User: Which surface of ribosome-binding factor A from Fibrobacterota does this antibody Fv cover?

Target sequence: MSRRTDRLDEQFREEISKLLQKGLKDPRVSSLTSITRVEITDDLSYAKIMVSVMGSDKEKRDTLIGLKNSAGFIRTVLGKALKIRKIPEMNFVLDENLEHAMHIESILADLKQKGEL

Starting heavy (HC) and light (LC) variable domains: VH: EVQLQQSGAELVRPGASVKLSCTASGFTISRYSIHWVKQRPEQGLEWIGRIVPKDGYTRYAPKFQDKATITADTSSNTAYLQLSSLTSEDTAVYYCTRLISPDGDALAYWGQGTTLTVSS VL: DIQMTQTTSSLSASLGDRVTISCRASQDIDDNLNWYQQKPDGTVKLLIYYADELASGVPSRFSGSGSGTDYSLTISNLEQEDIATYFCQQDYGYPYTFGGGTKVEIK

Modelled complex:
């Protein structure tokens, strides 16, 4: 993994976060959506964009659909902001590691409350 | 040095399936995308699709959507092309490739090719 | 799909000649045009990417030009080792597509 792609990972996260803060036109995208992590391939052909959505399973699914539908617009904004020759193909996915970690924390908190830790 | 080593020639019957392999050395495939290209003498070069081996994300040319399945195994640094329901039109040389990084989407690194012959 | 057309399927030229191979895209591809050389043994090599950028290790007698829909590969001083088939390819959009190829032979 090169320093250039590490730097682009954070730039992508920042710029997409700005777009989410302003609000996307697609109503399926929850206002309680954040970008937790971006992973870009060394050849700049692909970006995995991990999102966290606070809400129901339906809201999570709808948000992913809305982000995928907004990918063209997001790509245009990123191209202008980052001034790079090509923008990776973007794949938006739920941050399962964050959701798993949050579930484990709630289990540990519950056990601690009951005095089992 | 970057190298892509492909599996040997295949002779198969119509209706069967075949799985071709492409093993990388000099780089880790999980950091790149791996592409597949078909070449028939009269049809020239056709891009089949690509995989991002780290998470299995694929994209196919529409012509190959129902014909080809691209997979990868990052632990063996190997990508695969599976072709199903083989016909004589699948007789071709198949190449795996990797892009020129990071300057564009040009196919800079090519395997030696695998010849597939579909014959009754 | 973006169609790539090489109207000349083969050409013959003498050693030392200047050879130009043309490629046309069915739409503007914004210089996202690559050139490949395939030797008779099947070996494929990238020559030019992004319309006019020379790939590493490629002799300077090769050059690319063009914009929009019309692109060219030029070999300024044809050598014996340049006997091959030359393909253009667009990477502007999926699916990537290739021209039909232009075979270069020595007279």
């Amino acid at each position: 993994m090169s320093r250039r792609t590490d730097r682009l990972d954070e730039q992508f996260r920042e710029e997409i976060s700005k777009l989410l803060q302003k609000g996307l036109k697609d109503p399926r995208v929850s206002s309680l959506t954040s970008i937790t992590r971006v992973e870009i391939t060394d050849d700049l052909s692909y970006a995995k964009i991990m999102v966290s959505v606070m809400g129901s399973d339906k809201e999570k699914r709808d948000t992913l659909i809305g982000l995928k539908n907004s990918a063209g617009f997001i790509r245009t904004v990123l191209g202008k902001a980052l001034k790079i020759r090509k923008i990776p193909e973007m794949n938006f996915v739920l941050d399962e590691n964050l959701e798993h970690a949050m579930h484990i924390e709630s289990i540990l908190a519950d056990l601690k409350q009951k005095g089992e830790l | 040095e970057v190298q892509l080593q492909q599996s040997g020639a295949e002779l198969v019957r119509p209706g069967a399936s075949v799985k071709l392999s492409c093993t990388a050395s000099g780089f880790t495939i999980s950091r790149y995308s791996i592409h597949w290209v078909k070449q028939r003498p009269e049809q020239g070069l056709e891009w089949i699709g690509r995989i991002v081996p780290k998470d299995g994300y694929t994209r196919y040319a529409p012509k190959f959507q129902d014909k080809a399945t691209i997979t990868a195994d990052t632990s063996s640094n190997t990508a695969y092309l599976q072709l199903s329901s083989l016909t004589s039109e699948d007789t071709a040389v198949y190449y795996c490739t990797r892009l020129i990084s990071p300057d564009g989407d040009a196919l800079a690194y090519w395997g030696q090719g695998t010849t597939l012959t579909v014959s009754s | 799909d973006i169609q790539m057309t090489q109207t000349t399927s083969s050409l013959s030229a003498s050693l030392g000649d200047r050879v130009t191979i043309s490629c046309r895209a069915s739409q503007d591809i914004d210089d996202n045009l690559n050139w490949y050389q395939q030797k008779p043994d099947g070996t494929v090599k990238l020559l030019i990417y992004y319309a006019d950028e020379l790939a590493s290790g490629v002799p300077s007698r090769f050059s690319g030009s063009g914009s929009g829909t019309d692109y060219s590969l030029t070999i300024s001083n044809l050598e014996q080792e340049d006997i091959a088939t030359y393909f253009c390819q667009q990477d502007y959009g999926y699916p990537y597509t290739f021209g039909g190829g232009t075979k270069v032979e020595i007279k």

Reply: It covers an acidic loop around Asp42 and Asp43, neighbouring strands bearing Glu39, Tyr46 and Glu89, and a basic loop with Arg85 and Lys86. Numbering runs sequentially along each chain. All structures and binding changes here are computed, not measured.

User: Does swapping HC arginine 31 to serine and HC aspartate 55 to glycine favour binding or disfavour it?

Reply: The prediction strongly disfavours it. In the parent sequence, HC Arg31 forms a salt bridge with target Asp42 and touches Met1, while HC Asp55 hydrogen-bonds to target Tyr46. The mutant has no reliable docked structure. Removing both side chains probably costs too much, but their shares cannot be separated.

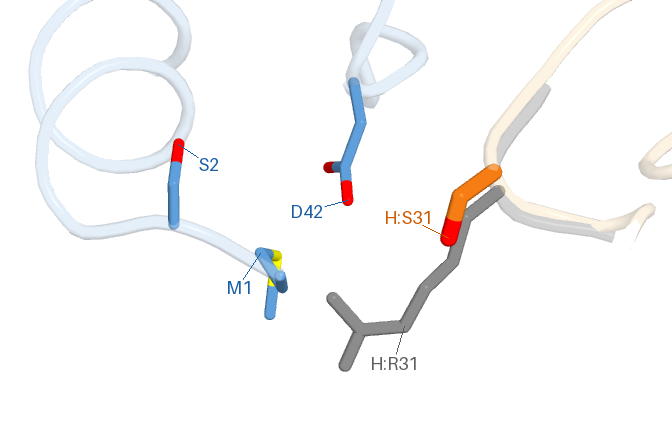
HC arginine 31 to serine, overlaid on the parent's pose near target Met1, Ser2 and Asp42, with the old side chain gray, the new orange and target residues blue. The close-ups each come from a single predicted structure, whose polar contacts are dashed; some don't hold up in repeat predictions, and the text doesn't count them.

User: Could LC tyrosine 94 to phenylalanine boost binding?

Reply: No, predicted binding stays level. Either ring only grazes target Glu89, so the hydroxyl seems dispensable. A salt bridge appears between LC Asp91 and target Lys86, without evident benefit.

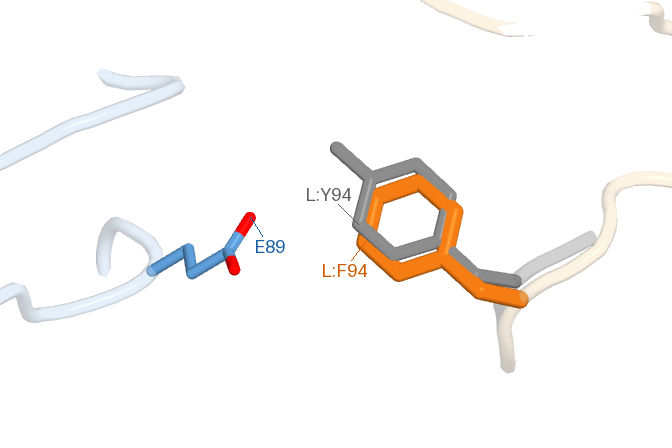
LC tyrosine 94 to phenylalanine, beside target Glu89.

User: Are HC serine 33 to histidine and HC tyrosine 57 to proline expected to increase affinity?

Reply: No; a large decrease is expected. HC Ser33 hydrogen-bonds to target Asp43 and Ser45, and HC Tyr57 rests against target Tyr46, Glu89 and Asn91. The mutant cannot be placed with confidence. Histidine may crowd a tight site, and proline removes the ring and restricts the backbone; either could be responsible.

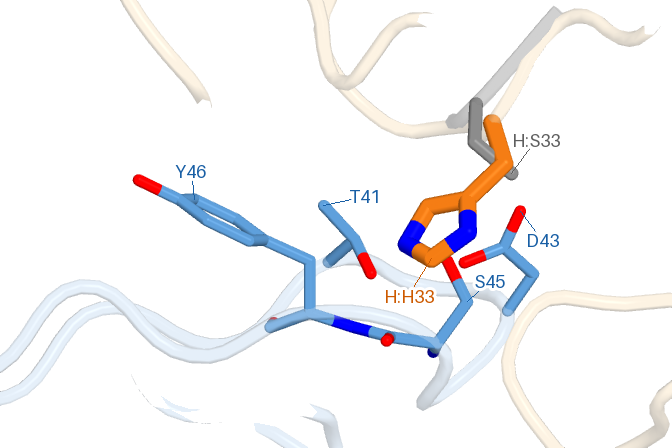
HC serine 33 to histidine, overlaid on the parent's pose near target Thr41, Asp43, Ser45 and Tyr46.

User: Does HC proline 102 to glycine favour binding or disfavour it?

Reply: It favours modelled binding, and this mutant becomes the parent sequence. Proline leans on target Arg4 and Leu44, whereas glycine only brushes them. HC Ser101 and Asp103 also lose hydrogen bonds, while the LC Asp91 bridge to target Lys86 appears again. These contacts do not explain the gain; perhaps a more flexible HC loop settles more easily.

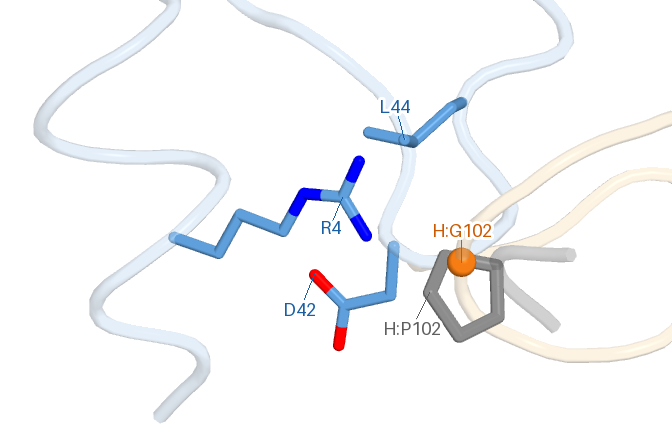
HC proline 102 to glycine, near target Arg4, Asp42 and Leu44.

User: Could HC leucine 99 to valine with LC tyrosine 94 to glutamate strengthen binding?

Reply: No, the prediction is weaker binding. Valine still contacts target Asp43, as leucine does, but the glutamate brings a negative charge close to target Glu89. HC Ser33 also loses a hydrogen bond to target Asp43, although others form elsewhere. Repulsion is a plausible cause, but neither swap is tested alone.

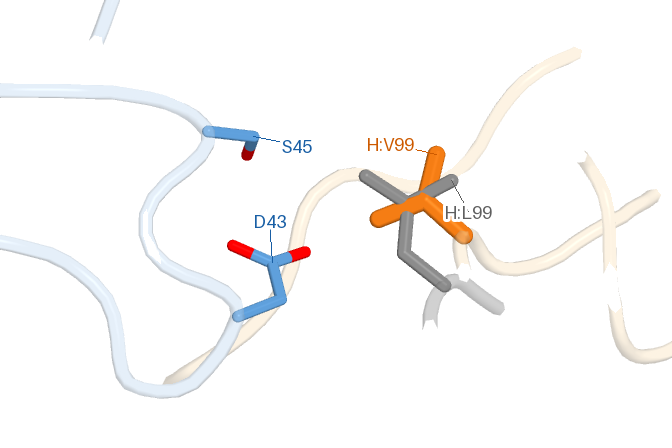
HC leucine 99 to valine, near target Asp43 and Ser45.

User: Is HC serine 33 to threonine expected to increase affinity?

Reply: Yes, an increase is expected, and threonine joins Gly102 in the parent sequence. It keeps serine's hydrogen bonds to target Asp43 and Ser45 and adds packing against Asp43. The extra methyl probably fills a small space without displacing the hydroxyl.

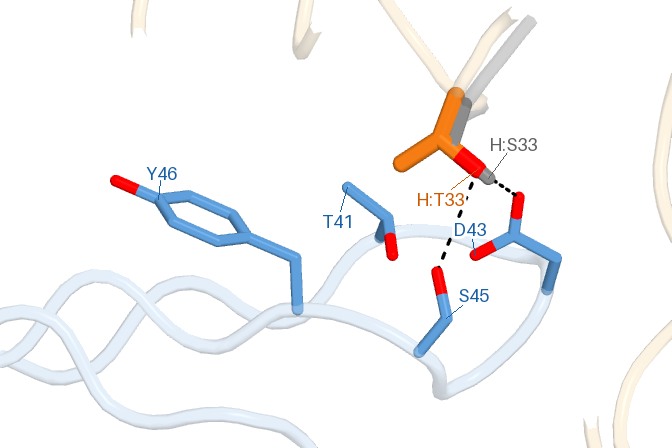
HC serine 33 to threonine, among target Thr41, Asp43, Ser45 and Tyr46.

User: Does HC threonine 33 to serine with HC serine 101 to leucine favour binding or disfavour it?

Reply: It sharply disfavours predicted binding. Position 33 keeps its hydrogen bond to target Ser45 but lets go of Asp43, and HC Asp105 loses its salt bridge to target Lys86. Leucine, like the serine it replaces, hardly reaches the target. Earlier parents carry Ser33 with those contacts intact, so leucine may disturb its loop, though this pair cannot establish that.

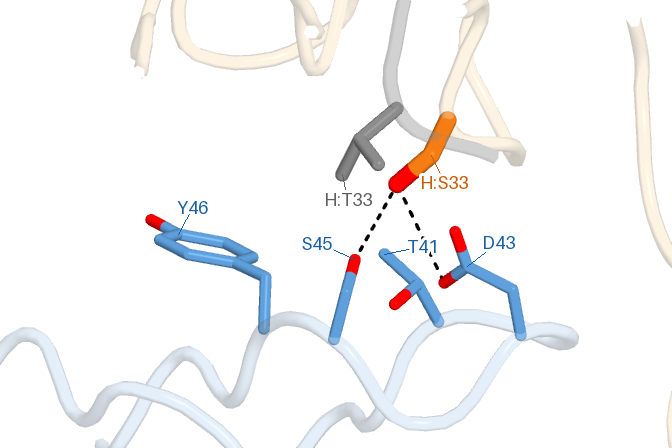
HC threonine 33 to serine, among target Thr41, Asp43, Ser45 and Tyr46.

User: Could HC isoleucine 100 to leucine boost binding?

Reply: No, computed binding holds about steady. Both side chains make only glancing contact with target Asp43, so exchanging these similar hydrophobic shapes seems to matter little.

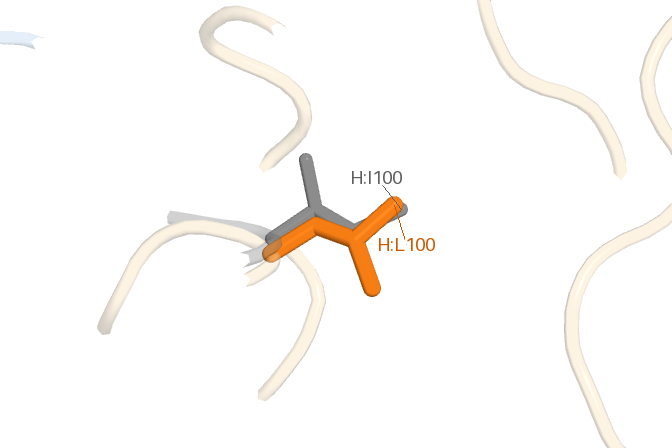
HC isoleucine 100 to leucine, with no target residue close enough to be drawn.

User: Is LC tyrosine 49 to phenylalanine expected to increase affinity?

Reply: No; little change is expected. This framework position skims target Arg85 with or without its hydroxyl. LC Glu53 stops packing against that arginine, at no apparent cost.

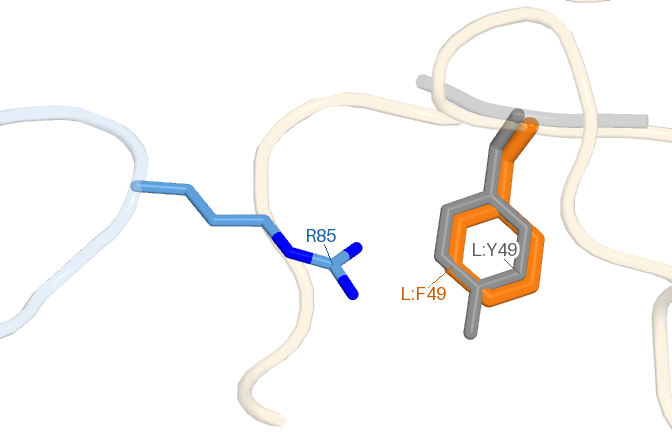
LC tyrosine 49 to phenylalanine, beside target Arg85.

User: Does HC serine 101 to aspartate favour binding or disfavour it?

Reply: Neither, the prediction suggests. Serine lies at the fringe of target Asp42 and Asp43, and aspartate only brushes Asp42. The added charge probably stays far enough from those acids to be tolerated.

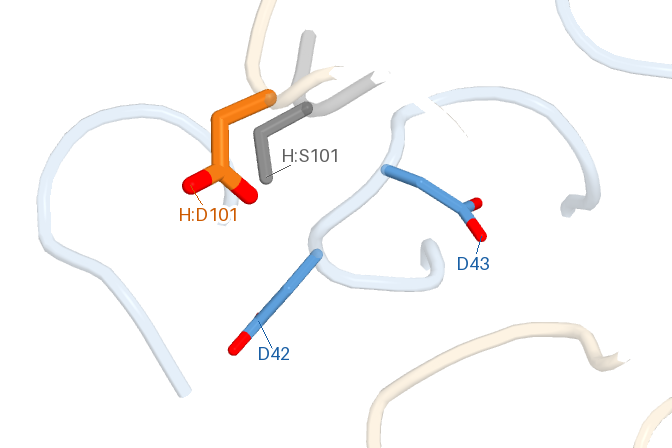
HC serine 101 to aspartate, near target Asp42 and Asp43.

User: Could HC lysine 54 to isoleucine tighten binding?

Reply: No, it reduces modelled binding. Lysine forms a salt bridge with target Glu39, while isoleucine finds no lasting contact. Since this swap comes alone, it is good evidence that a positive side chain suits this position.

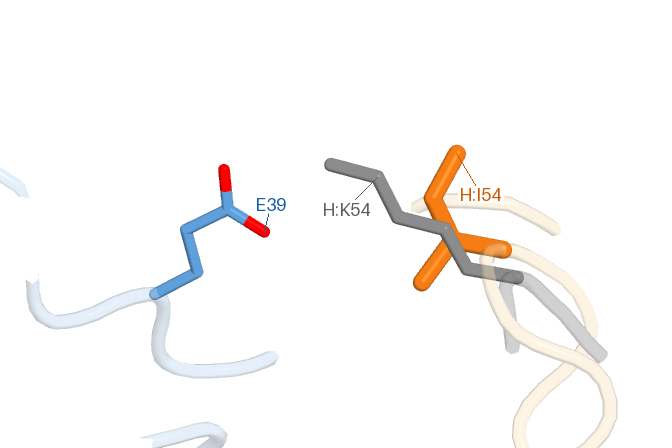
HC lysine 54 to isoleucine, beside target Glu39.

User: Are HC aspartate 105 to tyrosine and LC aspartate 91 to tyrosine expected to increase affinity?

Reply: Yes, an increase is expected, and both enter the parent sequence. The two aspartates contact target Lys86, HC Asp105 through a salt bridge. In the mutant, HC Tyr105 lies against target Leu44, Ser45 and Lys86 and hydrogen-bonds to the backbone of Leu44 and Lys86. LC Tyr91 also packs against that lysine. New hydrogen bonds link HC Gly102 to target Asp42 and LC Tyr92 to target Lys86.

Rings along the lysine's hydrocarbon stem, together with these bonds, plausibly outweigh the lost charge pairing. The credit belongs to the pair.

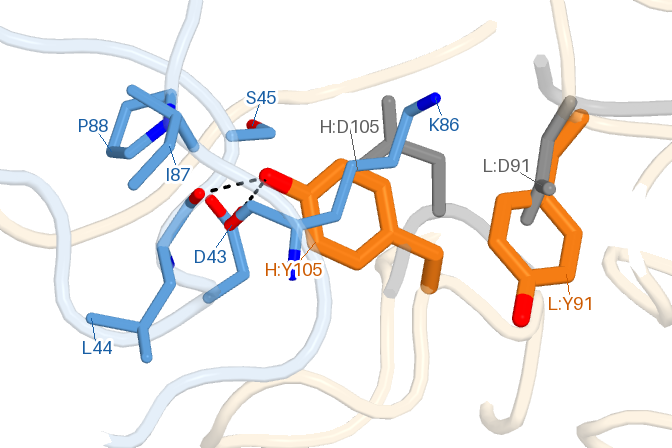
HC aspartate 105 to tyrosine and LC aspartate 91 to tyrosine, near target Asp43, Leu44, Ser45, Lys86, Ile87 and Pro88.

User: Does HC valine 52 to leucine with HC aspartate 55 to tyrosine favour binding or disfavour it?

Reply: Neither, as modelled. Leucine keeps valine's contact with target Tyr46. Tyrosine replaces an awkward negative charge near target Glu39 with a hydrogen bond, but gives up the salt bridge to Lys48 and the hydrogen bond to Tyr46. HC Thr33 also loses some contacts. Gains and losses seem to cancel, and the parent sequence stays.

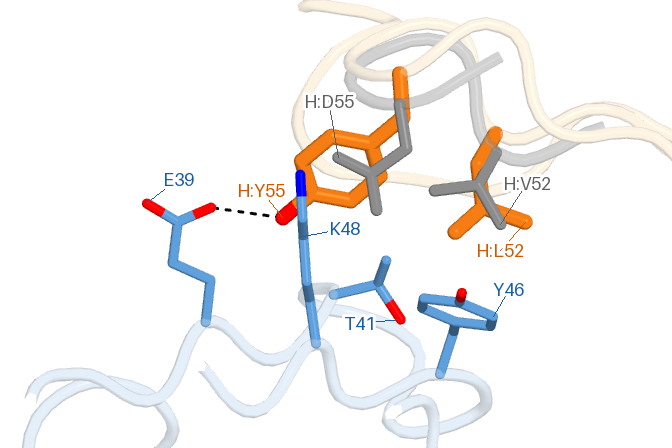
HC valine 52 to leucine and HC aspartate 55 to tyrosine, near target Glu39, Thr41, Tyr46 and Lys48.

User: Could HC arginine 31 to lysine boost binding?

Reply: No, predicted binding stays about level. Lysine keeps the backbone hydrogen bond to target Asp42 but loses the salt bridge and the packing on Met1 and Asp42. Those side-chain contacts therefore seem dispensable here, which cautions against blaming the earlier serine and glycine mutant on their loss alone.

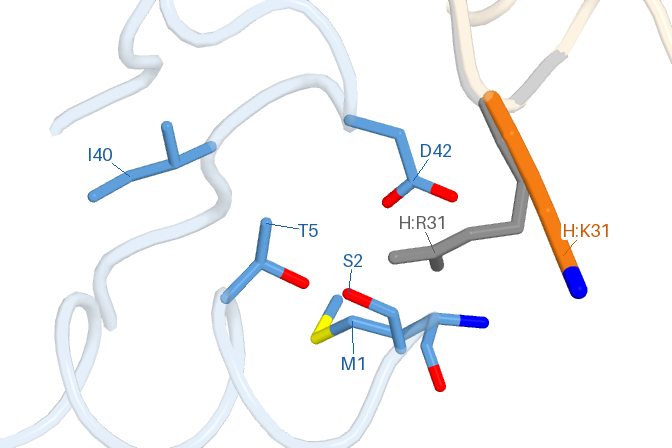
HC arginine 31 to lysine, near target Met1, Ser2, Thr5, Ile40 and Asp42.

User: Which design comes out best overall?

Reply: The one carrying HC Thr33, Gly102 and Tyr105 with LC Tyr91. Its predicted binding is far better than the starting design's, and its interface is modelled with confidence.

Final sequences: VH: EVQLQQSGAELVRPGASVKLSCTASGFTISRYTIHWVKQRPEQGLEWIGRIVPKDGYTRYAPKFQDKATITADTSSNTAYLQLSSLTSEDTAVYYCTRLISGDGYALAYWGQGTTLTVSS VL: DIQMTQTTSSLSASLGDRVTISCRASQDIDDNLNWYQQKPDGTVKLLIYYADELASGVPSRFSGSGSGTDYSLTISNLEQEDIATYFCQQYYGYPYTFGGGTKVEIK

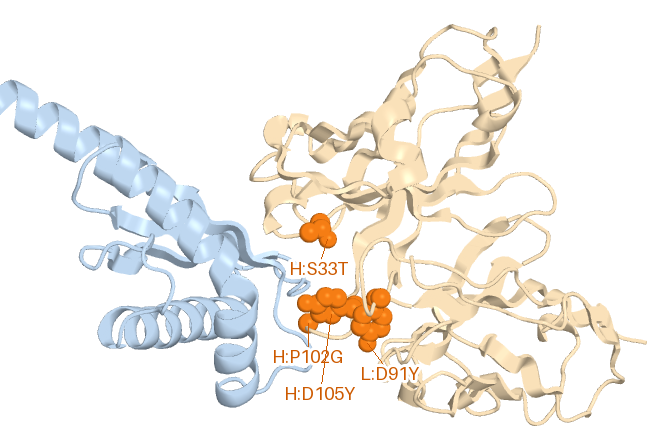
The whole final complex, with the target pale blue, the binder pale orange and side chains that differ from the start as orange spheres.

User: So what does this target want from a binder?

Reply: At the target's acidic loop, the predictions favour a small hydroxyl side chain at HC 33, threonine over serine, to engage Asp43 and Ser45. Backbone hydrogen bonds to target Asp42 come from HC Gly102 and from HC 31, where arginine or lysine serves.

Along the strands, they favour a positive HC Lys54 facing target Glu39. The best design also keeps HC Arg50 and Arg59 paired with target Glu89, and HC Tyr57 against target Tyr46. At the basic loop, they favour tyrosines together at HC 105 and LC 91 around target Lys86, while HC Asp103 and LC Glu53 pair with target Arg85.

They argue against isoleucine at HC 54. With less certainty, since these come from paired swaps, they discourage histidine at HC 33, proline at HC 57, leucine at HC 101, shrinking HC 31 and 55 together, and valine at HC 99 with an acid at LC 94. Conservative swaps at the rim, such as HC 100, LC 49 and LC 94, offer no predicted gain.